# Shaping a minibinder against YedF

An isoleucine projects from a β-strand of YedF, a bacterial sulfurtransferase-like protein of selenium metabolism. Around it lie loops carrying glycine and proline, and helices rich in charged side chains. This surface is the target for a 65-residue minibinder.

Target sequence: MMPDTDTVLLFTHNGLGHGEQALQHKLAGTYLKLLDEHNLLPGAICFYTEGVYLAVEGSPVIETLQSLERKGVPLILCSTCLNYYNIMDKVKVGIVGGMGDILEAQQRAAKVISL

Starting binder sequence: NLYINMKNPEKALERFKELQEKDPERFKKYVPVIAYFLRKMLKRKIFKRGEPYAKELLKEVKALQ

Here is the predicted structure of the unmutated complex.
């Protein structure tokens, strides 16, 4: 049973939404920080395509993602994407999984929010 | 960093054992994520030699939750 929500979040970009990179990073940071500070813990956060960059070295949201992970939120990173971009060795937070793991999380969720 | 790769579950078990032995306070911080991983991998029956250890570790981490 998911504790507070049956919500799964999905990042498909290196940031929140579309637009200038600095703004996307700023908004991702604000969004994730609010989740963390208010304990609005999703059942999982999934990352594929460019979303995987949020979990690797250099990302401005690593510490917030680590805090969410320690609170029990699974952070699921697409292994195909990490290999494609050649950044597997730079992962700083999360679980490296396959598309099957992401699909399962989405199928079990009551809702999926694509960010 | 706790590196968990679902495509190499036996190596993940080795790292959990090392973390538990070398830094038990840090191990405790990751108990929820370790439990999530163990449940998923055991349900898929993809452990080979590590299955008995994974089952015992899951019992242990469930008791810590």
């Amino acid at each position: 049973m998911m504790p507070d929500t049956d919500t799964v979040l999905l990042f498909t970009h290196n940031g929140l939404g579309h637009g200038e990179q600095a703004l996307q990073h700023k908004l991702a940071g604000t969004y994730l920080k609010l989740l963390d500070e208010h304990n609005l813990l999703p059942g999982a956060i999934c990352f594929y395509t460019e979303g995987v960059y949020l979990a690797v070295e250099g990302s401005p949201v690593i510490e917030t993602l680590q805090s969410l992970e320690r609170k029990g939120v699974p952070l699921i990173l697409c292994s195909t994407c990490l290999n494609y971009y050649n950044i597997m060795d730079k992962v700083k937070v999360g679980i490296v999984g396959g598309m099957g793991d992401i699909l399962e999380a989405q199928q079990r969720a009551a809702k999926v929010i694509s960010l | 960093n706790l590196y968990i790769n679902m495509k190499n579950p036996e190596k993940a078990l080795e790292r959990f054992k090392e973390l538990q032995e070398k830094d038990p306070e840090r191990f405790k911080k990751y108990v929820p994520v370790i439990a999530y991983f163990l449940r998923k991998m055991l349900k898929r029956k993809i452990f080979k030699r590590g299955e008995p250890y994974a089952k015992e570790l899951l019992k242990e981490v469930k008791a810590l939750q």

Every structure and outcome described here is a computational prediction, with nothing measured at the bench. Each mutant is compared with the baseline, the best design so far, and its swaps are carried forward only if it improves on that design. Residues numbered above 65 always belong to the target.

## The N-terminal loop and the second helix

The first mutant, I4S, trades a hydrophobic side chain in the binder's N-terminal loop for a small polar one. Ile4 has no assignable contacts, because the starting design cannot be placed reliably on the target. Predicted affinity falls, and the baseline stays. The mutant cannot be placed either, so no contact explains the loss.

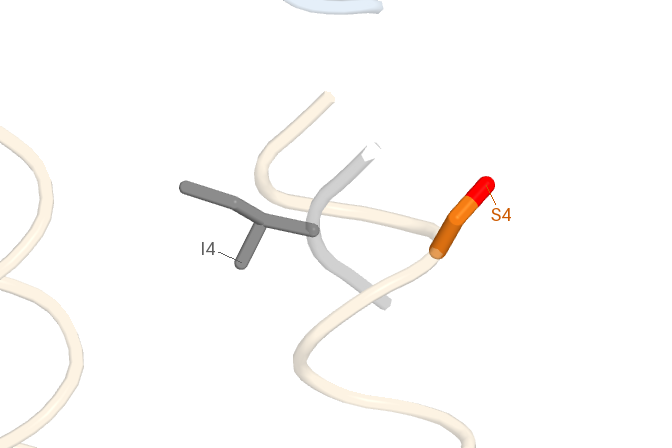
The I4S swap, with the old binder laid onto the new pose; close-ups show the old side chain in gray, the new one in orange and target residues in blue, though none is near enough to draw here. In every panel, a dashed line is a polar contact in that particular model; the text follows the consensus of the predictions, so the two can differ.

K29E reverses a charge in the binder's second helix, where Lys29 likewise has no defined partner. The swap is predicted to be helpful, and the mutant becomes the baseline. The binder now takes a definite position, with Glu29 against the target's Arg70. A lysine would probably be repelled by that arginine and the neighboring Lys71, whereas a glutamate complements them.

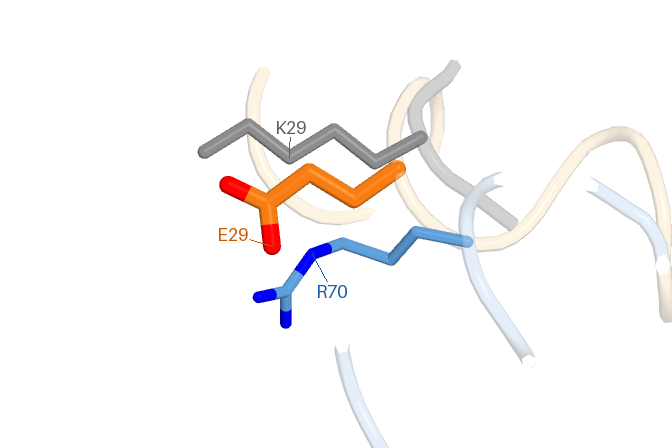
The K29E swap beside the target's Arg70.

Farther along the helix, K40Y replaces a lysine that forms a salt bridge with the target's Glu104 and lies near the positive Arg108. Predicted affinity falls steeply. The mutant has no dependable binding position, which suggests that the salt bridge is worth more than any relief from repulsion. The bulky ring may also fit poorly among these charged residues.

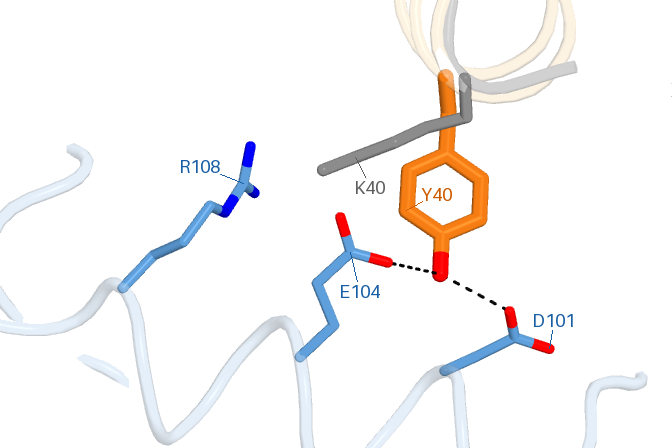
The K40Y swap with the target's Asp101, Glu104 and Arg108.

## Along the target's strand

N1K alters the binder's first residue, an asparagine that rests against the target's Lys92 and hydrogen-bonds to its backbone. The swap is predicted to be harmless, but it brings no gain and is not kept. Lys1 still touches Lys92 without making the hydrogen bond, so that bond seems to contribute little.

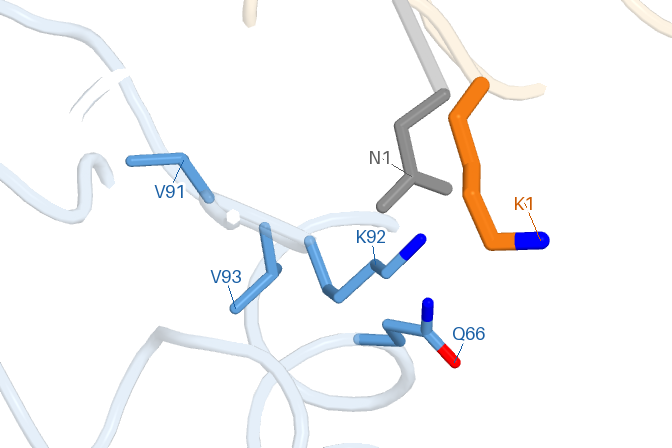
The N1K swap near the target's Gln66, Val91, Lys92 and Val93.

L2A and I4V shorten two side chains in the same loop. The binder's Leu2 only grazes the target's Gly94, while Ile4 lies against Ile95, the strand's isoleucine, and shares a backbone hydrogen bond with Val96. Predicted affinity is essentially unchanged, and the baseline stays. Ala2 now touches Lys92, and Val4 keeps both earlier contacts while adding a backbone bond to Gly94. The extra bond may offset the loss of hydrophobic surface.

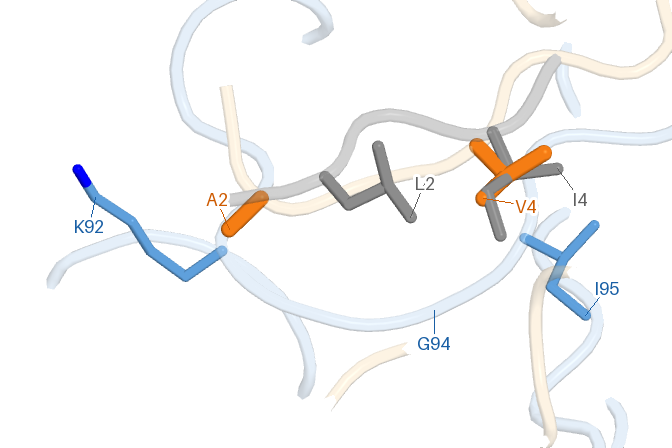
The L2A and I4V swaps with the target's Lys92, Gly94 and Ile95.

## The surface around the target's Ile95 and Pro74

V33H changes a valine in the binder's second helix that sits against the target's Glu69 and Ile95. The swap is predicted to be very harmful, and the complex loses its defined arrangement. Histidine's flat, polar ring is probably a poor substitute for an aliphatic group next to Ile95.

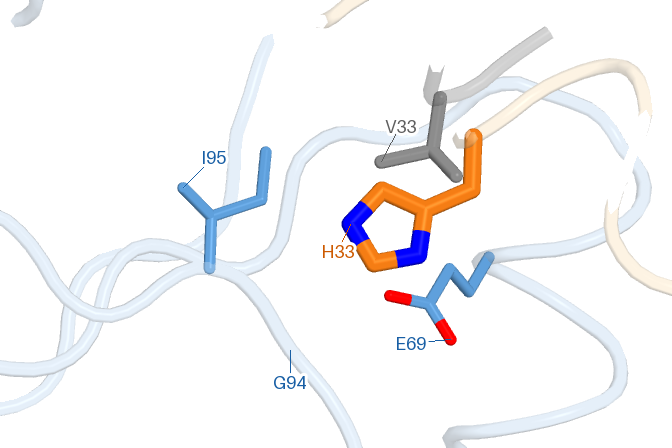
The V33H swap with the target's Glu69, Gly94 and Ile95.

The next mutant combines I4M and Y36W. The binder's Ile4 touches Ile95 and pairs with the Val96 backbone, while its Tyr36 lies on Pro74 and Ile95. Predicted affinity rises sharply, and both swaps enter the baseline.

Met4 and Trp36 keep the partners of the residues they replace, but their surroundings adjust. The binder's Tyr30 gains contact with Arg70, and its Phe37 with Ile95. Meanwhile its Tyr3 leaves Val96, Pro32 leaves Gly72, and Val33 leaves Ile95. A flexible methionine and a broad indole ring plausibly cover this hydrophobic patch more snugly, although neither swap can be credited alone.

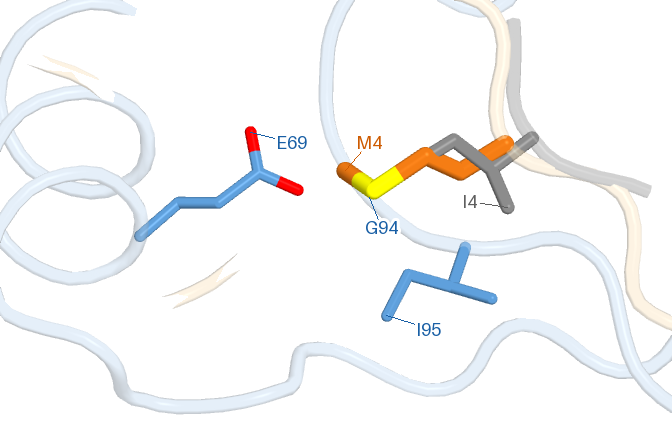
The I4M swap with the target's Glu69, Gly94 and Ile95.

N5L and P32D replace the binder's Asn5, which leans on the target's Val96, and Pro32, which meets Lys71. Together they are predicted to be strongly harmful, and no reliable complex emerges. Aspartate might seem a good partner for lysine, but the swap removes a rigid ring that may shape this end of the helix. Leucine, for its part, lacks asparagine's hydrogen-bonding amide. Either change could be responsible.

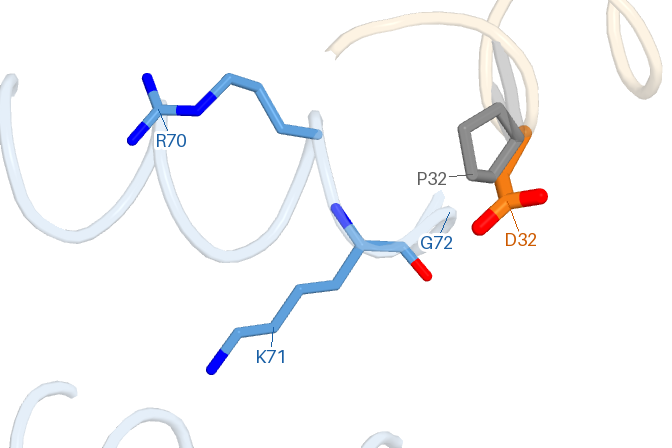
The P32D swap, with the mutant laid onto the earlier design's pose, beside the target's Arg70, Lys71 and Gly72.

V33E puts a charge in place of the binder's Val33, whose only partner is now the target's Glu69. Predicted affinity falls a long way, and the binder's placement becomes uncertain. The likely cause is a carboxylate brought close to another carboxylate, with the added cost of shedding water at the interface.

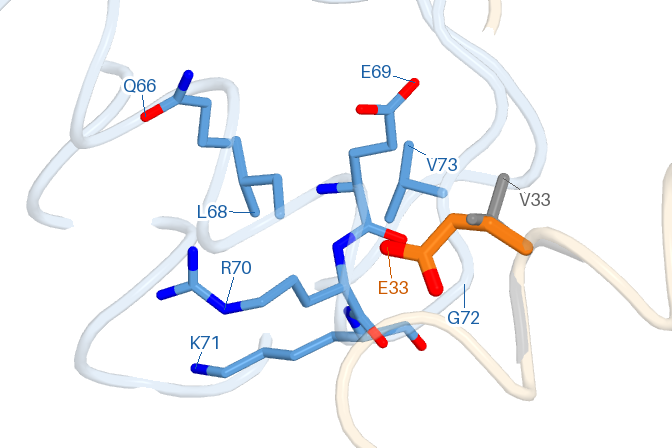
The V33E swap, with the mutant laid onto the earlier design's pose, among target residues including Glu69, Arg70, Lys71 and Gly72.

## Where loop and helix meet the target

N5V and M6R change adjacent residues in the binder's loop. Asn5 touches the target's Val96, while Met6 bonds to the Val96 backbone and stretches across Ile95, Gly97 and Asp101. The pair is predicted to be very harmful, leaving no settled binding position. Arginine could in principle pair with Asp101, but its charged tip may suit the nonpolar part of this surface poorly. Valine at position 5 may share the blame.

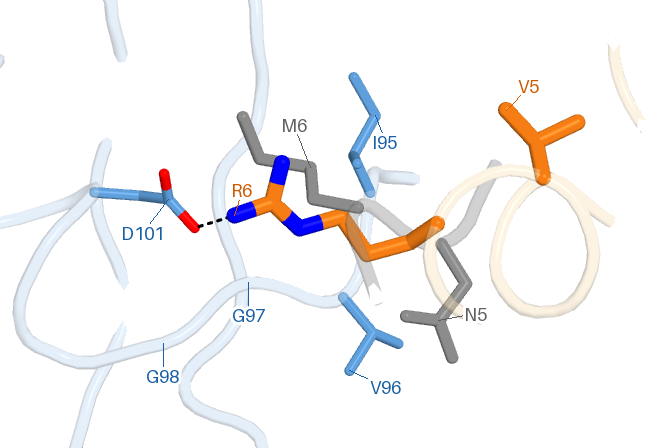
The N5V and M6R swaps with the target's Ile95, Val96, Gly97, Gly98 and Asp101.

M6T and V33N introduce small polar side chains where the binder's Met6 spans Ile95, Gly97 and Asp101 and its Val33 meets Glu69. Predicted affinity falls heavily, and the mutant cannot be positioned with any certainty. Both swaps remove hydrophobic surface, which is a plausible cause, but their effects cannot be separated.

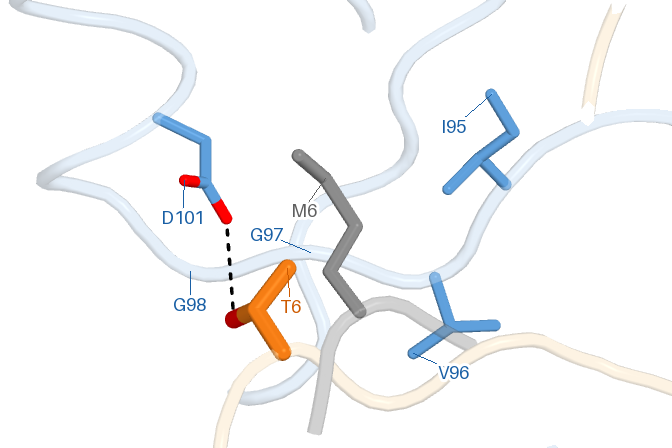
The M6T swap with the target's Ile95, Val96, Gly97, Gly98 and Asp101.

V33I adds a single carbon to the binder's valine next to the target's Glu69. Predicted affinity rises, and the swap joins the baseline. Ile33 retains Glu69 and also reaches Gly72 and Pro74. Set beside the histidine, glutamate and asparagine mutants, this suggests a space with room for a slightly larger side chain, provided it stays nonpolar.

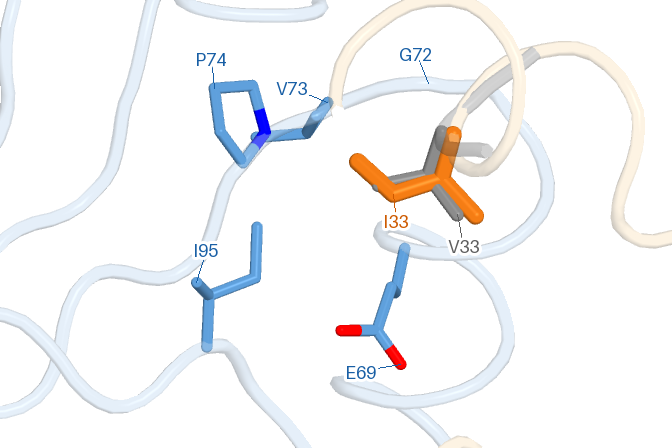
The V33I swap with the target's Glu69, Gly72, Val73, Pro74 and Ile95.

## Beside the target's Val96

N5M exchanges the binder's Asn5, still lying against Val96, for a flexible hydrophobic residue. The swap is predicted to be severely harmful, and the binding arrangement is no longer clear. Since nothing else changes, position 5 is sensitive in its own right. A hydrophobic neighbor on the target does not always call for a hydrophobic partner.

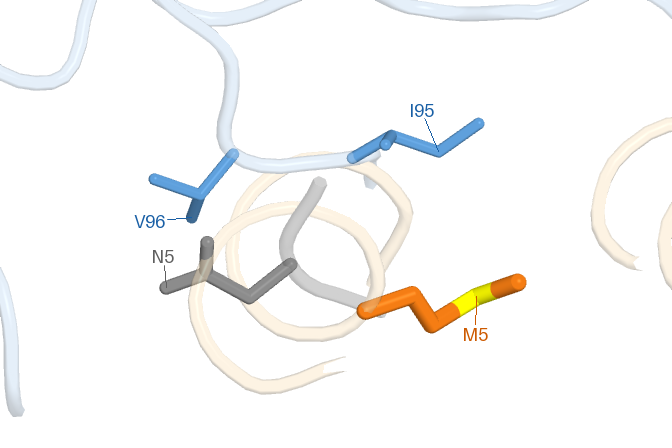
The N5M swap, with the mutant laid onto the earlier design's pose, beside the target's Ile95 and Val96.

N5W puts a large aromatic ring at the same contact with Val96. Predicted affinity falls sharply, again without a trustworthy placement. The binder's Asn5 lies between two residues that bond to the target's backbone, so its small amide may help the loop hold the shape this pairing needs. The contacts alone do not establish that.

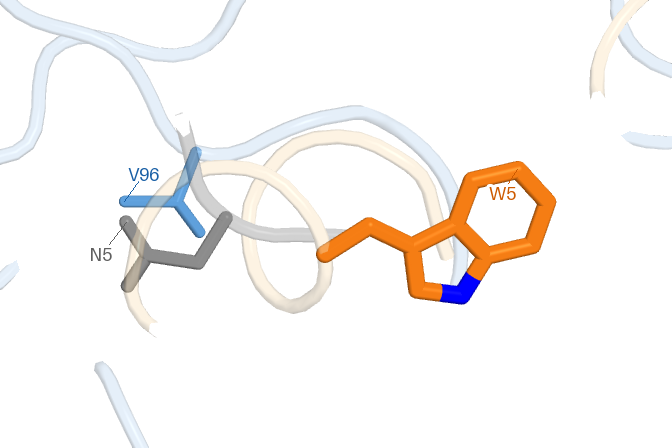
The N5W swap, with the mutant laid onto the earlier design's pose, beside the target's Val96.

## Beyond the rim of the interface

I46K changes a loop residue just after the binder's second helix, and K62E reverses a charge in its third helix. Neither Ile46 nor Lys62 makes lasting contact with the target. The pair is predicted to be helpful, and both swaps are carried forward. The new residues also lack stable partners on the target, so the contacts do not explain the gain. An effect on the binder's own fold or charge distribution is possible.

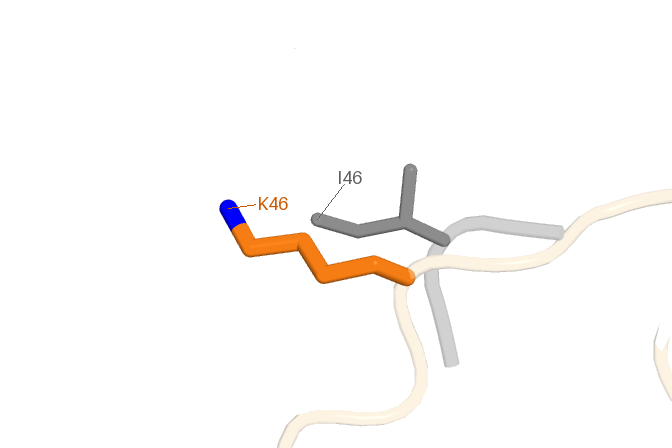
The I46K swap, with no target residue near enough to be drawn.

## The charged flanks and the strand between them

M6E and E29K alter both sides of the interface. The binder's Met6 covers Ile95, Gly97 and Asp101, while its Glu29 now only brushes Arg70. Predicted affinity falls greatly. Glu6 keeps the backbone bond to Val96 and the contact with Gly97, but it loses Ile95 and puts a negative charge near Asp101. Lys29 still brushes Arg70, and the binder's Lys43 no longer sits near the like-charged Arg108.

Lost packing and new repulsion at position 6 offer a likely explanation, and undoing the earlier K29E swap may add to the cost. Backbone pairing alone appears insufficient.

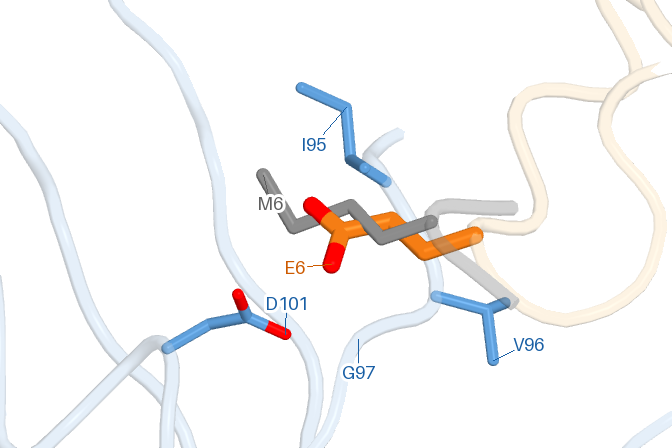
The M6E swap with the target's Ile95, Val96, Gly97 and Asp101.

I33V and R44P both lie in the binder's second helix. In the current baseline, Ile33 touches Glu69, Gly72, Pro74 and Ile95, and Arg44 forms salt bridges with Asp101 and Glu104. The combination is predicted to be very harmful. Val33 reaches only Glu69, and Pro44 has no consistent partner on the target. Lost packing and lost salt bridges probably both matter, and proline, which lacks a backbone NH, may also disturb the helix.

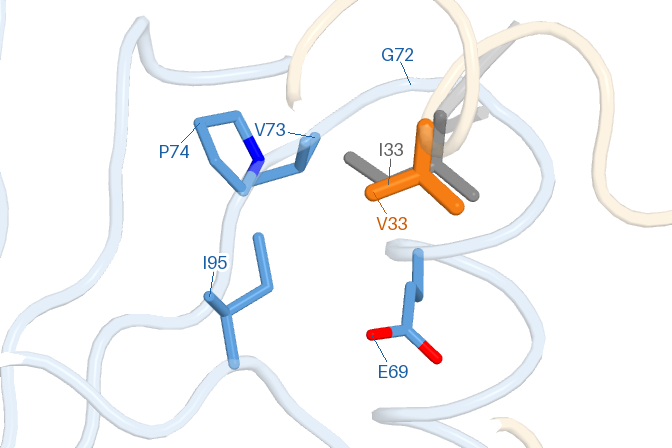
The I33V swap with the target's Glu69, Gly72, Val73, Pro74 and Ile95.

E29N and W36F neutralize the binder's glutamate, lightly in touch with Arg70, and shrink the ring that covers Pro74 and Ile95. Predicted affinity falls steeply. The binder shifts on the target, with Phe36 keeping Ile95 but leaving Pro74 for Ile76 and Asp101. Asn29 remains at the fringe of Arg70. The smaller ring may be unable to hold the helix in its former position, though the lost charge could also contribute.

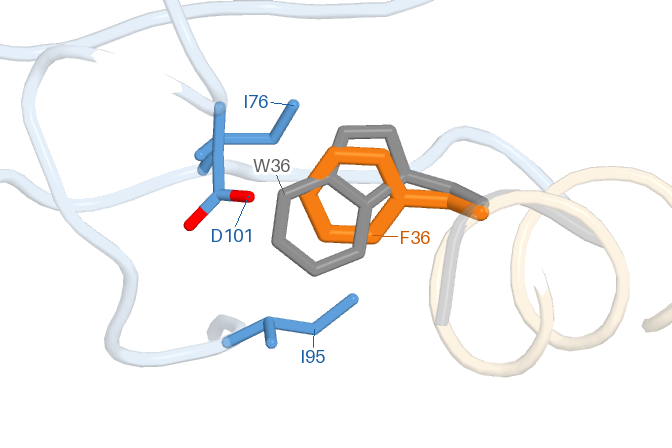
The W36F swap, with the old binder laid onto the new pose, beside the target's Ile76, Ile95 and Asp101.

N5Y places an aromatic ring with a polar hydroxyl where the binder's Asn5 meets the target's Val96. The swap is predicted to be strongly harmful, and the mutant finds no well-defined position. A hydrogen-bonding group on a bulky ring does not seem to replace the compact amide.

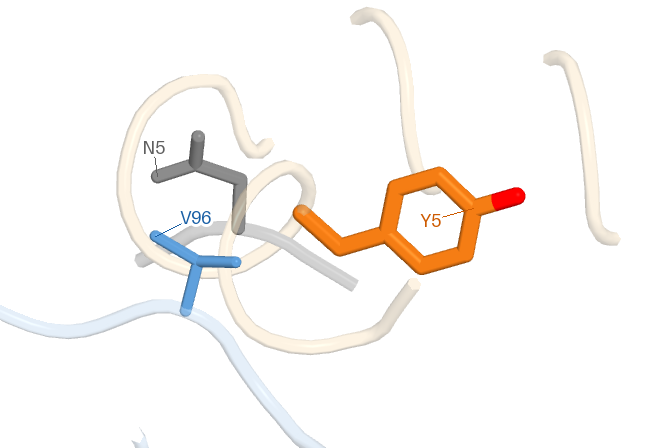
The N5Y swap, with the mutant laid onto the earlier design's pose, beside the target's Val96.

## The whole interface

The best design carries I4M, K29E, V33I, Y36W, I46K and K62E. Its predicted affinity is far higher than that of the starting binder, and its interface is modeled with confidence.

Final binder sequence: NLYMNMKNPEKALERFKELQEKDPERFKEYVPIIAWFLRKMLKRKKFKRGEPYAKELLKEVEALQ

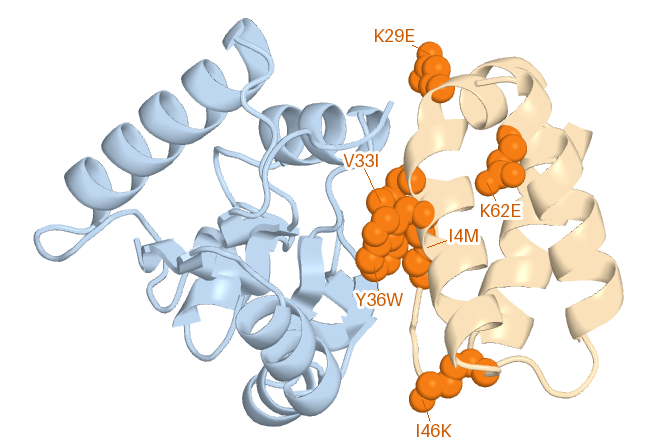
The whole final complex, with the target in pale blue, the binder in pale orange and the side chains that differ from the start as orange spheres.

The predictions favor a binder that pairs its backbone with the target's Val96 and surrounds Ile95 with hydrophobic side chains. The binder's Met4 and Met6 do both jobs, while Ile33, Trp36 and Phe37 close in from the helix, with Ile33 and Trp36 also covering Pro74. Position 4 accepts several nonpolar residues, and position 33 does best with isoleucine among those tried. The preferences for methionine at 6 and tryptophan at 36 rest on paired swaps and are less certain. Position 5 favors asparagine over every hydrophobic or aromatic replacement tried.

At the flanks, the predictions favor complementary charge. Glutamate does better than lysine at binder position 29, near the target's Arg70, while the binder's Tyr30 and Pro32 rest on Arg70 and Lys71. On the other side, the binder's Arg44 bridges Asp101 and Glu104. Its Lys40 also appears worth keeping, although its early salt bridge is not among the final contacts. The changes to avoid are polar or charged side chains at positions 4, 6 and 33, greasy or bulky ones at position 5, and removal of the positive charges that face the target's acidic helix.